Target, a MerR family transcriptional regulator from Pseudomonadota: MQIGQLIARSGASAKAIRLYESRGLLGPVPRRGTYRCYDMSHLERLLLIRQAQSVGFSLAELEPLLRGVDTPDWALLRQHLQAKRQAVRAELVRLRRLDARLGEVDEEIARCLADTARADDVLCNTSAPSVA

Starting binder, a nanobody numbered sequentially along its chain: EVQLQESGGGLVQAGGSLRLSCAASGSISSNNVMGWYRQAPGKQREVVAVINPDGGTYYVDSVKGRFTISRDNAKNTVYLQMNSLKPEDTAVYYCNVIRVFPPFREEWGKGTLVTVSS

Modelled complex:
């Protein structure tokens, strides 16, 4: 297939495809005259690279897995993926704790405003807001 | 294996609309590229639209602004909303699924005929 079909099927730009090729990530690309000839193996590699980047892999991380080999090092890719999942899980815990803290601050302010309205006093409005 | 079932094809007047859908059977992750391809008589199969797992889309220039691809990952279903249909859109439309991570597998539907009369 020509580069136009590779672009269409992958959603990658011509610039991105040529970058991956120049880095050796697509494997060998035969030529017919001046035209590059891509096949399903190139499409599979291209899709792998794009999806790995979408979940946080850099090209530098992918190069040792893909460069100069017929078959990607799937075991090593799994190890890197598991490490990224652990990092994401830690971030989810952090964000959940932050959400709970924001909820507590919101409730404190709401209580203060309700009490101030009854007491006919604006202490909450004249005092500094709760610390974030 | 993954099996694909298309629906929504038929006969429509030029300027009309159709919505194609394609359900992928089996328990597959949302990490797949889904797409619609078409083949007019005597022509090679061509891409119409593709949707990536992250929601990124591609359209062939001839359908941009008229066709919309979307996906429902919970149902493993891809849709093609086809508006402002033209006679040159007449073709058999094929659903396609490519698994992004191994094992790499490309699955095709059996196709659904769309006929746009002038």
């Amino acid at each position: 297939m020509q580069i136009g079909q590779l672009i269409a099927r992958s959603g990658a730009s011509a610039k991105a495809i040529r970058l991956y090729e120049s880095r050796g990530l697509l494997g060998p690309v035969p030529r017919r005259g001046t035209y590059r000839c891509y096949d399903m193996s190139h499409l599979e590699r291209l899709l792998l690279i794009r999806q790995a980047q979408s979940v946080g892999f850099s090209l530098a991380e992918l190069e040792p897995l893909l460069r100069g080999v017929d078959t990607p090092d799937w075991a090593l890719l799994r190890q890197h993926l598991q490490a990224k999942r652990q990092a994401v899980r830690a971030e989810l815990v952090r964000l959940r704790r932050l959400d709970a803290r924001l909820g507590e601050v919101d409730e404190e302010i709401a209580r203060c405003l309700a009490d101030t309205a009854r007491a006919d006093d604006v202490l909450c409005n004249t005092s500094a807001p709760s610390v974030a | 294996e993954v099996q694909l079932q298309e629906s929504g094809g038929g006969l429509v007047q030029a300027g009309g609309s159709l919505r194609l859908s394609c359900a992928a059977s089996g328990s597959i992750s949302s990490n797949n590229v889904m797409g619609w391809y078409r083949q007019a008589p005597g022509k090679q199969r061509e891409v119409v639209a593709v949707i990536n797992p992250d929601g990124g889309t591609y359209y062939v220039d001839s359908v941009k602004g008229r066709f919309t691809i979307s996906r429902d990952n919970a149902k493993n279903t891809v849709y093609l909303q086809m508006n402002s249909l033209k006679p040159e859109d007449t073709a058999v439309y094929y659903c396609n699924v490519i698994r992004v991570f191994p094992p790499f597998r490309e699955e095709w539907g059996k196709g659904t005929l769309v006929t746009v009369s002038s």

The site is largely helical. Target A8 and R9 meet the binder's framework and CDR2, while target E44, L47, L48, Q51 and W74 meet CDR3. All structures and binding outcomes here are computed, not measured. Each design changes the parent, meaning the best design so far.

## Design 1

Binder N52 grazes target S10, G11 and R50, and binder I98 packs against target L47. Does N52F/I98E outperform the parent?

Prediction: No, it does far worse. No reliable pose emerges. A charge beside a leucine could be costly, as could the bulky ring, but their effects cannot be separated.

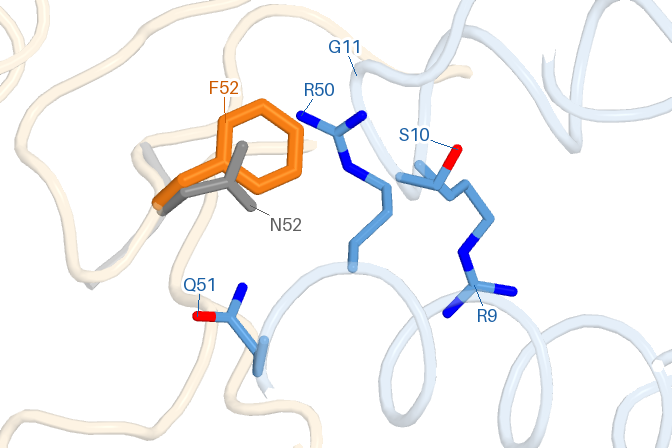
N52F laid onto the parent's pose near target S10, G11 and R50, with the old side chain gray, the new one orange and target residues blue. Dashes in these pictures mark polar contacts in a single prediction; the text goes by what most predictions agree on, which may be fewer bonds.

## Design 2

Binder V33 only brushes target R9 and L47, and N52 lies at the edge of target S10, G11 and R50. Tighter or looser binding after V33I/N52H?

Prediction: Tighter, and this becomes the parent. I33 packs against target L47. H52 hydrogen-bonds to the target's S10 backbone and to R50, which it also lies against. Binder D54 gains a salt bridge to target R50, the binder's N31 backbone bonds to target Q51, and binder V100 reaches target L48. Both changes plausibly fill loose spots.

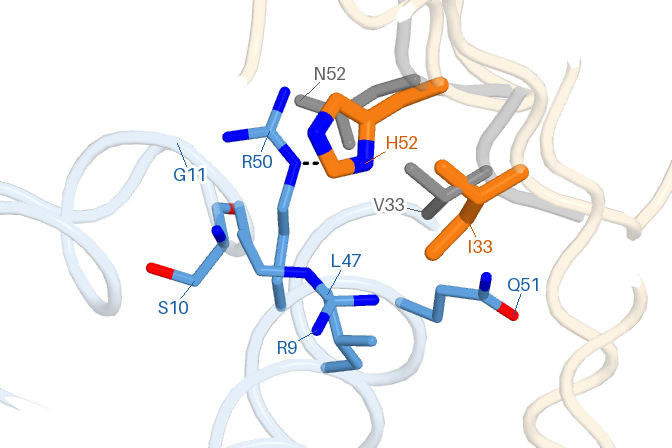
V33I/N52H with target S10, L47 and R50.

## Design 3

Binder Y58 rests on target A8. Could Y58N weaken the interaction?

Prediction: Unlikely; it should strengthen it, and N58 is carried forward. The small amide hydrogen-bonds to the target's A8 backbone and packs against G11. This exposed backbone apparently suits a short polar partner better than a ring.

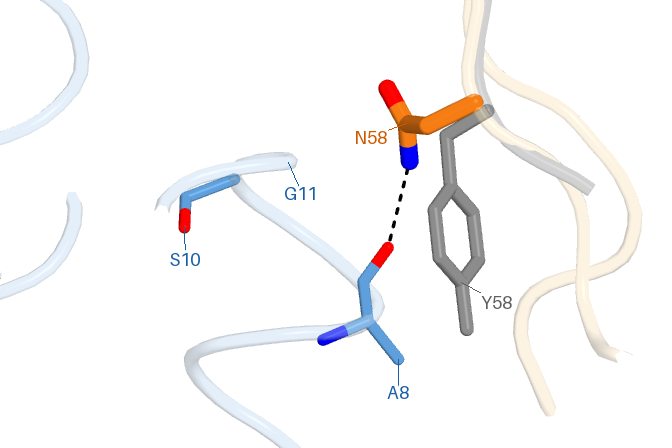
Y58N with target A8, S10 and G11.

## Design 4

Binder N31 bonds through its backbone to target Q51, and V100 nestles against target L47, L48 and Q51. Would N31D/V100I tighten or loosen the grip?

Prediction: Loosen it, so the parent stays. Both positions keep their contacts, and binder F101 gains packing on target W74. The contacts do not explain the loss.

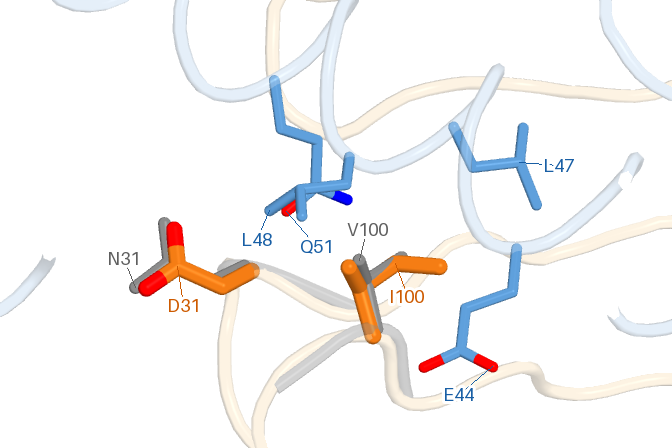
V100I and N31D with target L47, L48 and Q51.

## Design 5

Binder F101 makes only glancing contact with target Q51 and W74. Is F101Y affinity-enhancing, affinity-reducing or neutral?

Prediction: Neutral, and the parent is kept. Y101 packs against target L48, Q51 and W74 and hydrogen-bonds to Q51. Extra contacts need not bring a net gain.

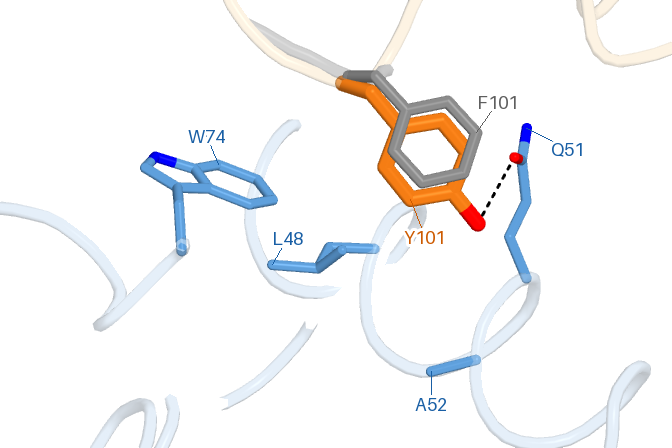
F101Y with target L48, Q51 and W74.

## Design 6

Binder P53 packs against target Q51, while F101 skims target Q51 and W74. Is P53Y/F101S bad news for binding?

Prediction: Yes, binding suffers badly. Y53 only grazes target Q51 and S54, and S101 has no lasting contact. The salt bridge to target R50 and V100's packing on target L48 disappear, and binder N31 trades its backbone bond to target Q51 for another hydrogen bond. Losing the rigid proline or the aromatic ring may unsettle the loops.

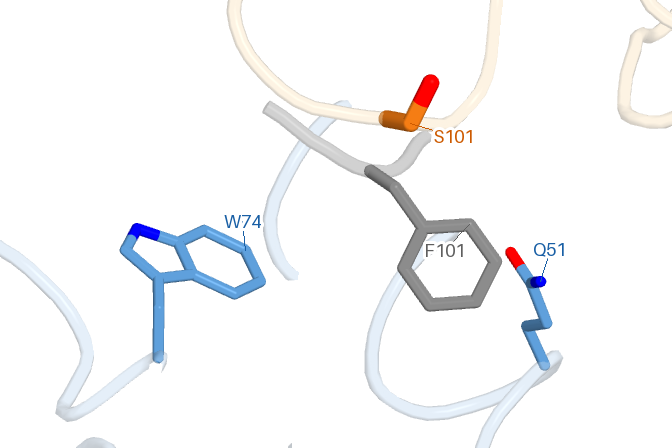
F101S with target Q51 and W74.

## Design 7

Binder prolines P53 and P102 rest on target Q51 and W74, respectively. Does P53D/P102V bind better than the parent?

Prediction: No, it underperforms. Both replacements make only faint contact. Binder I33 picks up target Q51, but N31 loses its backbone bond there. The prolines may supply both packing surface and loop shape, though either change could be responsible.

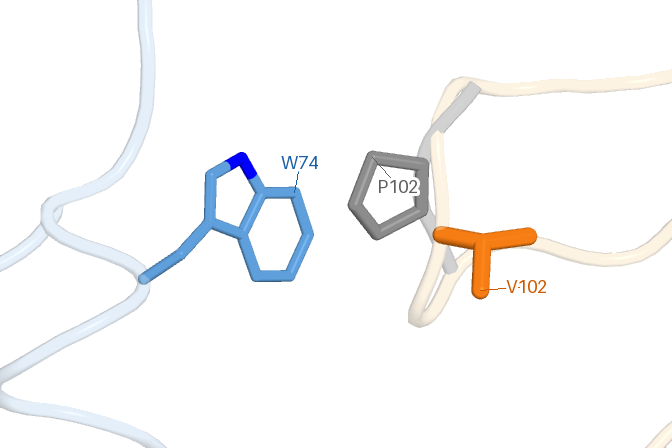
P102V with target W74.

## Design 8

Binder G56 hardly reaches target R50, and V100 contacts target L47, L48 and Q51. Is binding tighter or looser with G56Q/V100L?

Prediction: Looser. Yet Q56 hydrogen-bonds to target R50, L100 adds target E44 to its contacts, and binder F101 settles on target W74. The contacts give no reason, though losing glycine's flexibility or crowding position 100 might matter.

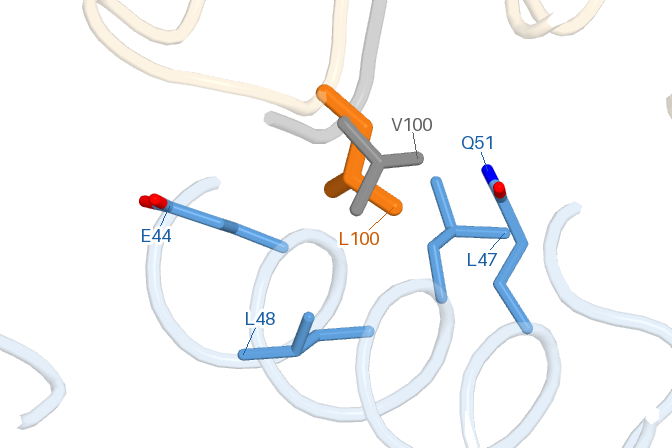
V100L with target E44, L47, L48 and Q51.

## Design 9

Binder F104 lies against target M40 and E44. Could F104T weaken binding?

Prediction: Yes, it likely does. T104 keeps target E44 but loses M40. That loss alone may not be the cause; threonine's branched shape could also sit poorly in this loop.

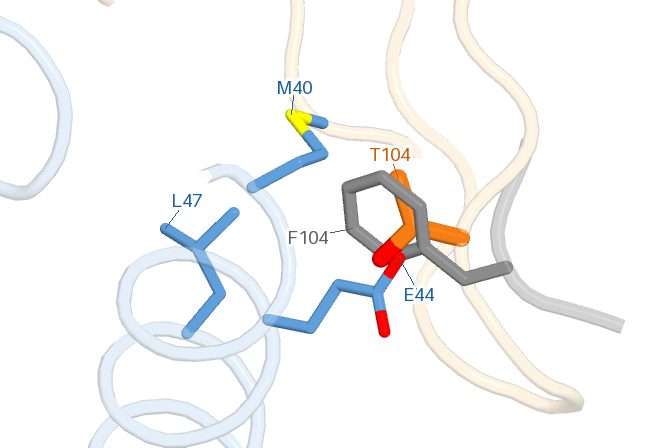
F104T with target M40, E44 and L47.

## Design 10

Binder H52 bonds to the target's S10 backbone and packs against R50, while F104 covers target M40 and E44. Would H52I/F104L tighten or loosen the hold?

Prediction: Loosen it greatly. I52 just brushes its former partners, and L104 retains only target E44. Binder D54 loses its salt bridge, although N58 gains a bond to the target's I7 backbone. Isoleucine cannot reproduce histidine's side-chain hydrogen bonding, which may account for part of the drop.

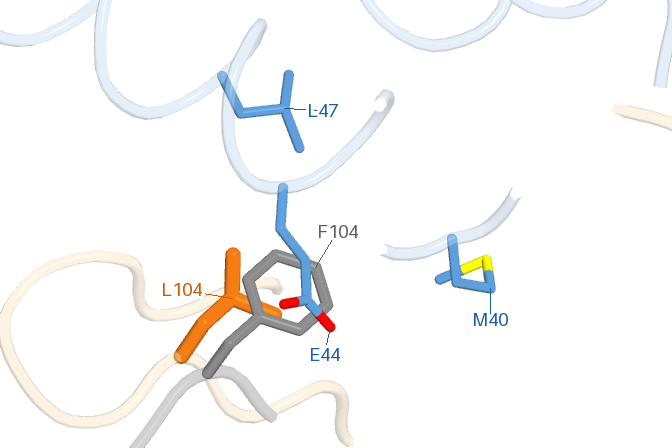
F104L with target M40, E44 and L47.

## Design 11

Binder G56 is in slight contact with target R50, as F101 is with target Q51 and W74. Does G56D/F101R enhance affinity, reduce it or leave it alone?

Prediction: It reduces affinity sharply. D56 forms a salt bridge with target R50, but R101 finds no stable partner. Binder F104 and E106 gain packing on target W74 and M40, respectively, while N31 and N58 lose their hydrogen bonds. The new charge pair apparently cannot offset this wider rearrangement.

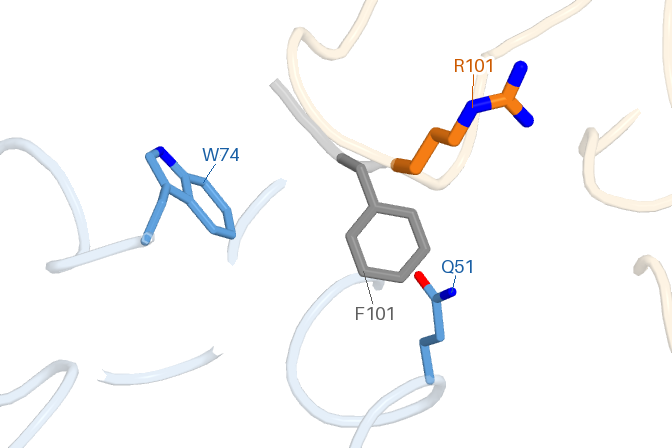
F101R with target Q51 and W74.

## Design 12

Binder V50 now only skims target R9, and F104 packs against target M40 and E44. Does V50H/F104L spell trouble for binding?

Prediction: Yes, serious trouble. H50 packs against target R9, and L104 again keeps only target E44. Binder Y37 loses its packing on target R9, and I98 its packing on target L47. Histidine may crowd these neighbours, but the blame cannot be assigned to one change.

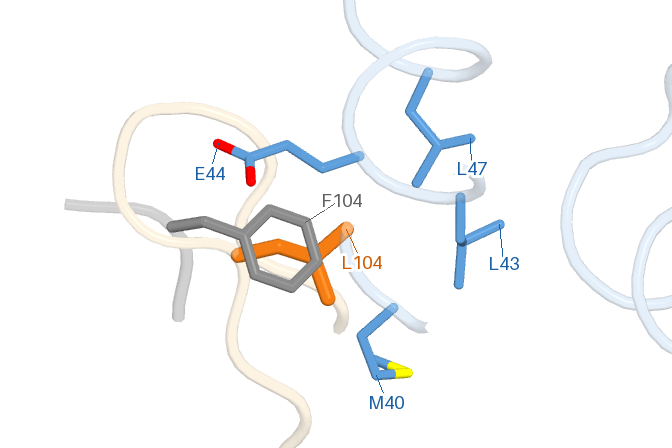
F104L with target M40, L43, E44 and L47.

## Design 13

Binder F101 lightly touches target Q51 and W74, while F104 rests on target M40 and E44. Does F101Y/F104N outperform the parent?

Prediction: Yes, and it becomes the new parent. Y101 packs against target W74, N104 only grazes target E44 and W74, and binder V100 shifts from target Q51 to E44. Since F101Y alone is neutral, N104 seems to help, at least alongside Y101. It may let CDR3 settle differently, as its own contacts explain little.

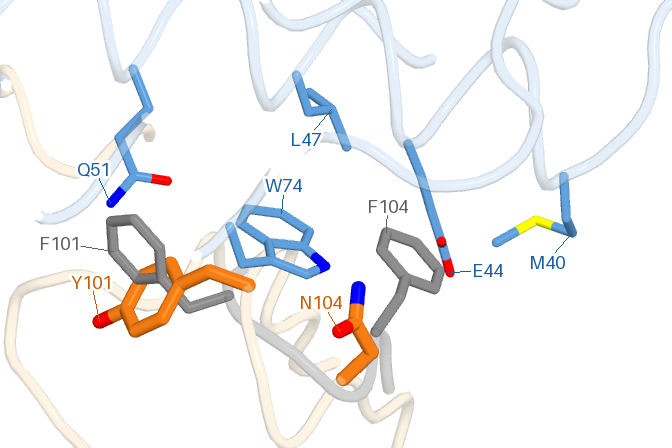
F101Y/F104N with target M40, E44, Q51 and W74.

## Design 14

Binder D54 forms a salt bridge with target R50 and packs on target S54. Binder E106 forms one with target R9 and packs on target M40. Tighter or looser after D54E/E106G?

Prediction: Much looser, with no dependable pose. Glycine removes one acid, and glutamate lengthens the other. Disturbing both salt bridges is a plausible cause, though neither change is tested alone.

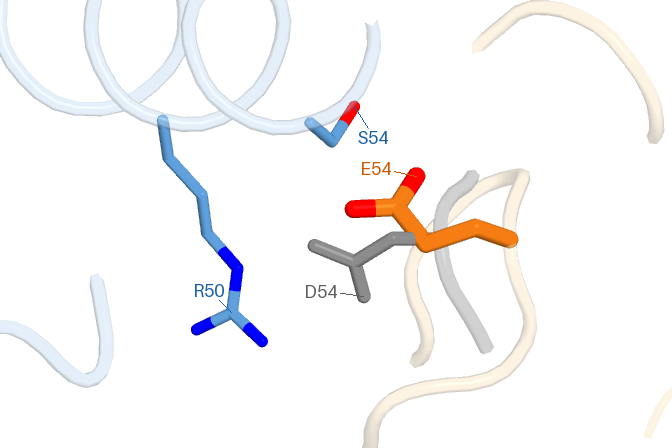
D54E laid onto the parent's pose, with target R50 and S54.

## Design 15

Binder V100 sits against target E44, L47 and L48. Could V100W weaken the interaction?

Prediction: Yes, severely. W100 keeps target L48 and reaches Q51, A52 and L77, but leaves E44 and L47. Binder I33 and V50 gain packing, while N31 and P53 lose their hold on target Q51 and D54 slips off target S54. The large ring probably forces the binder to shift.

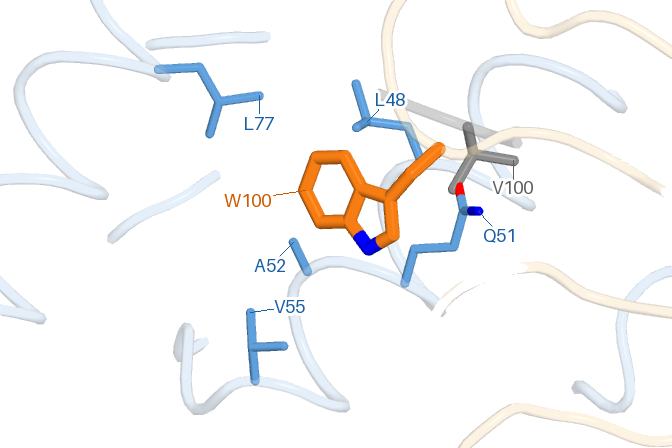
V100W with target L48, Q51, A52 and L77, the old binder laid onto the new pose.

## What the target wants

The best is design 13, which carries V33I/N52H/Y58N/F101Y/F104N. It has a confidently modelled interface and is predicted to bind far better than the starting nanobody.

Final sequence: EVQLQESGGGLVQAGGSLRLSCAASGSISSNNIMGWYRQAPGKQREVVAVIHPDGGTNYVDSVKGRFTISRDNAKNTVYLQMNSLKPEDTAVYYCNVIRVYPPNREEWGKGTLVTVSS

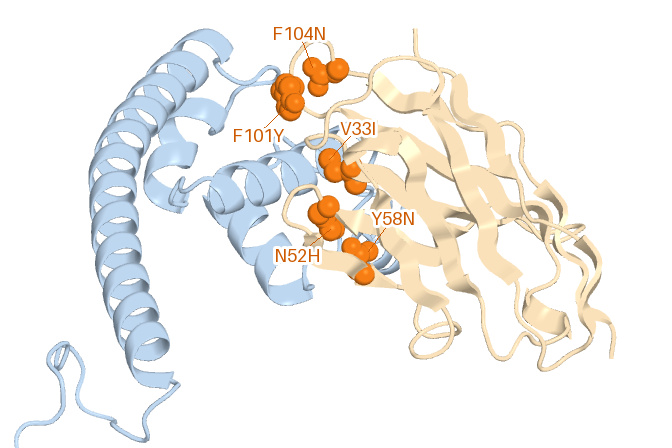
The final complex, with the target pale blue, the binder pale orange and the changed side chains as orange spheres.

The predictions favor an acidic partner for each of two target arginines: binder D54 for R50, and binder E106 for R9, which binder Y37 also hydrogen-bonds. They favor histidine at binder position 52 against target R50, and a short amide at 58 for the target's A8 backbone. Target Q51 is held by binder P53 and the N31 backbone.

The target's L47/L48 patch appears to suit aliphatic side chains at binder positions 33, 98 and 100. Every enlargement of V100 fares worse, though only tryptophan is tested alone. Target W74 is met by rings, binder Y101 and P102. Position 104 needs little direct contact when asparagine accompanies Y101, although threonine there is unfavorable alongside F101.

On the weaker evidence of paired changes, the predictions discourage replacing binder P53, P102 or G56, removing the aromatic ring at 101, putting a charge at 98, or disturbing the two salt bridges. They also warn against adding contacts at the expense of those already in place.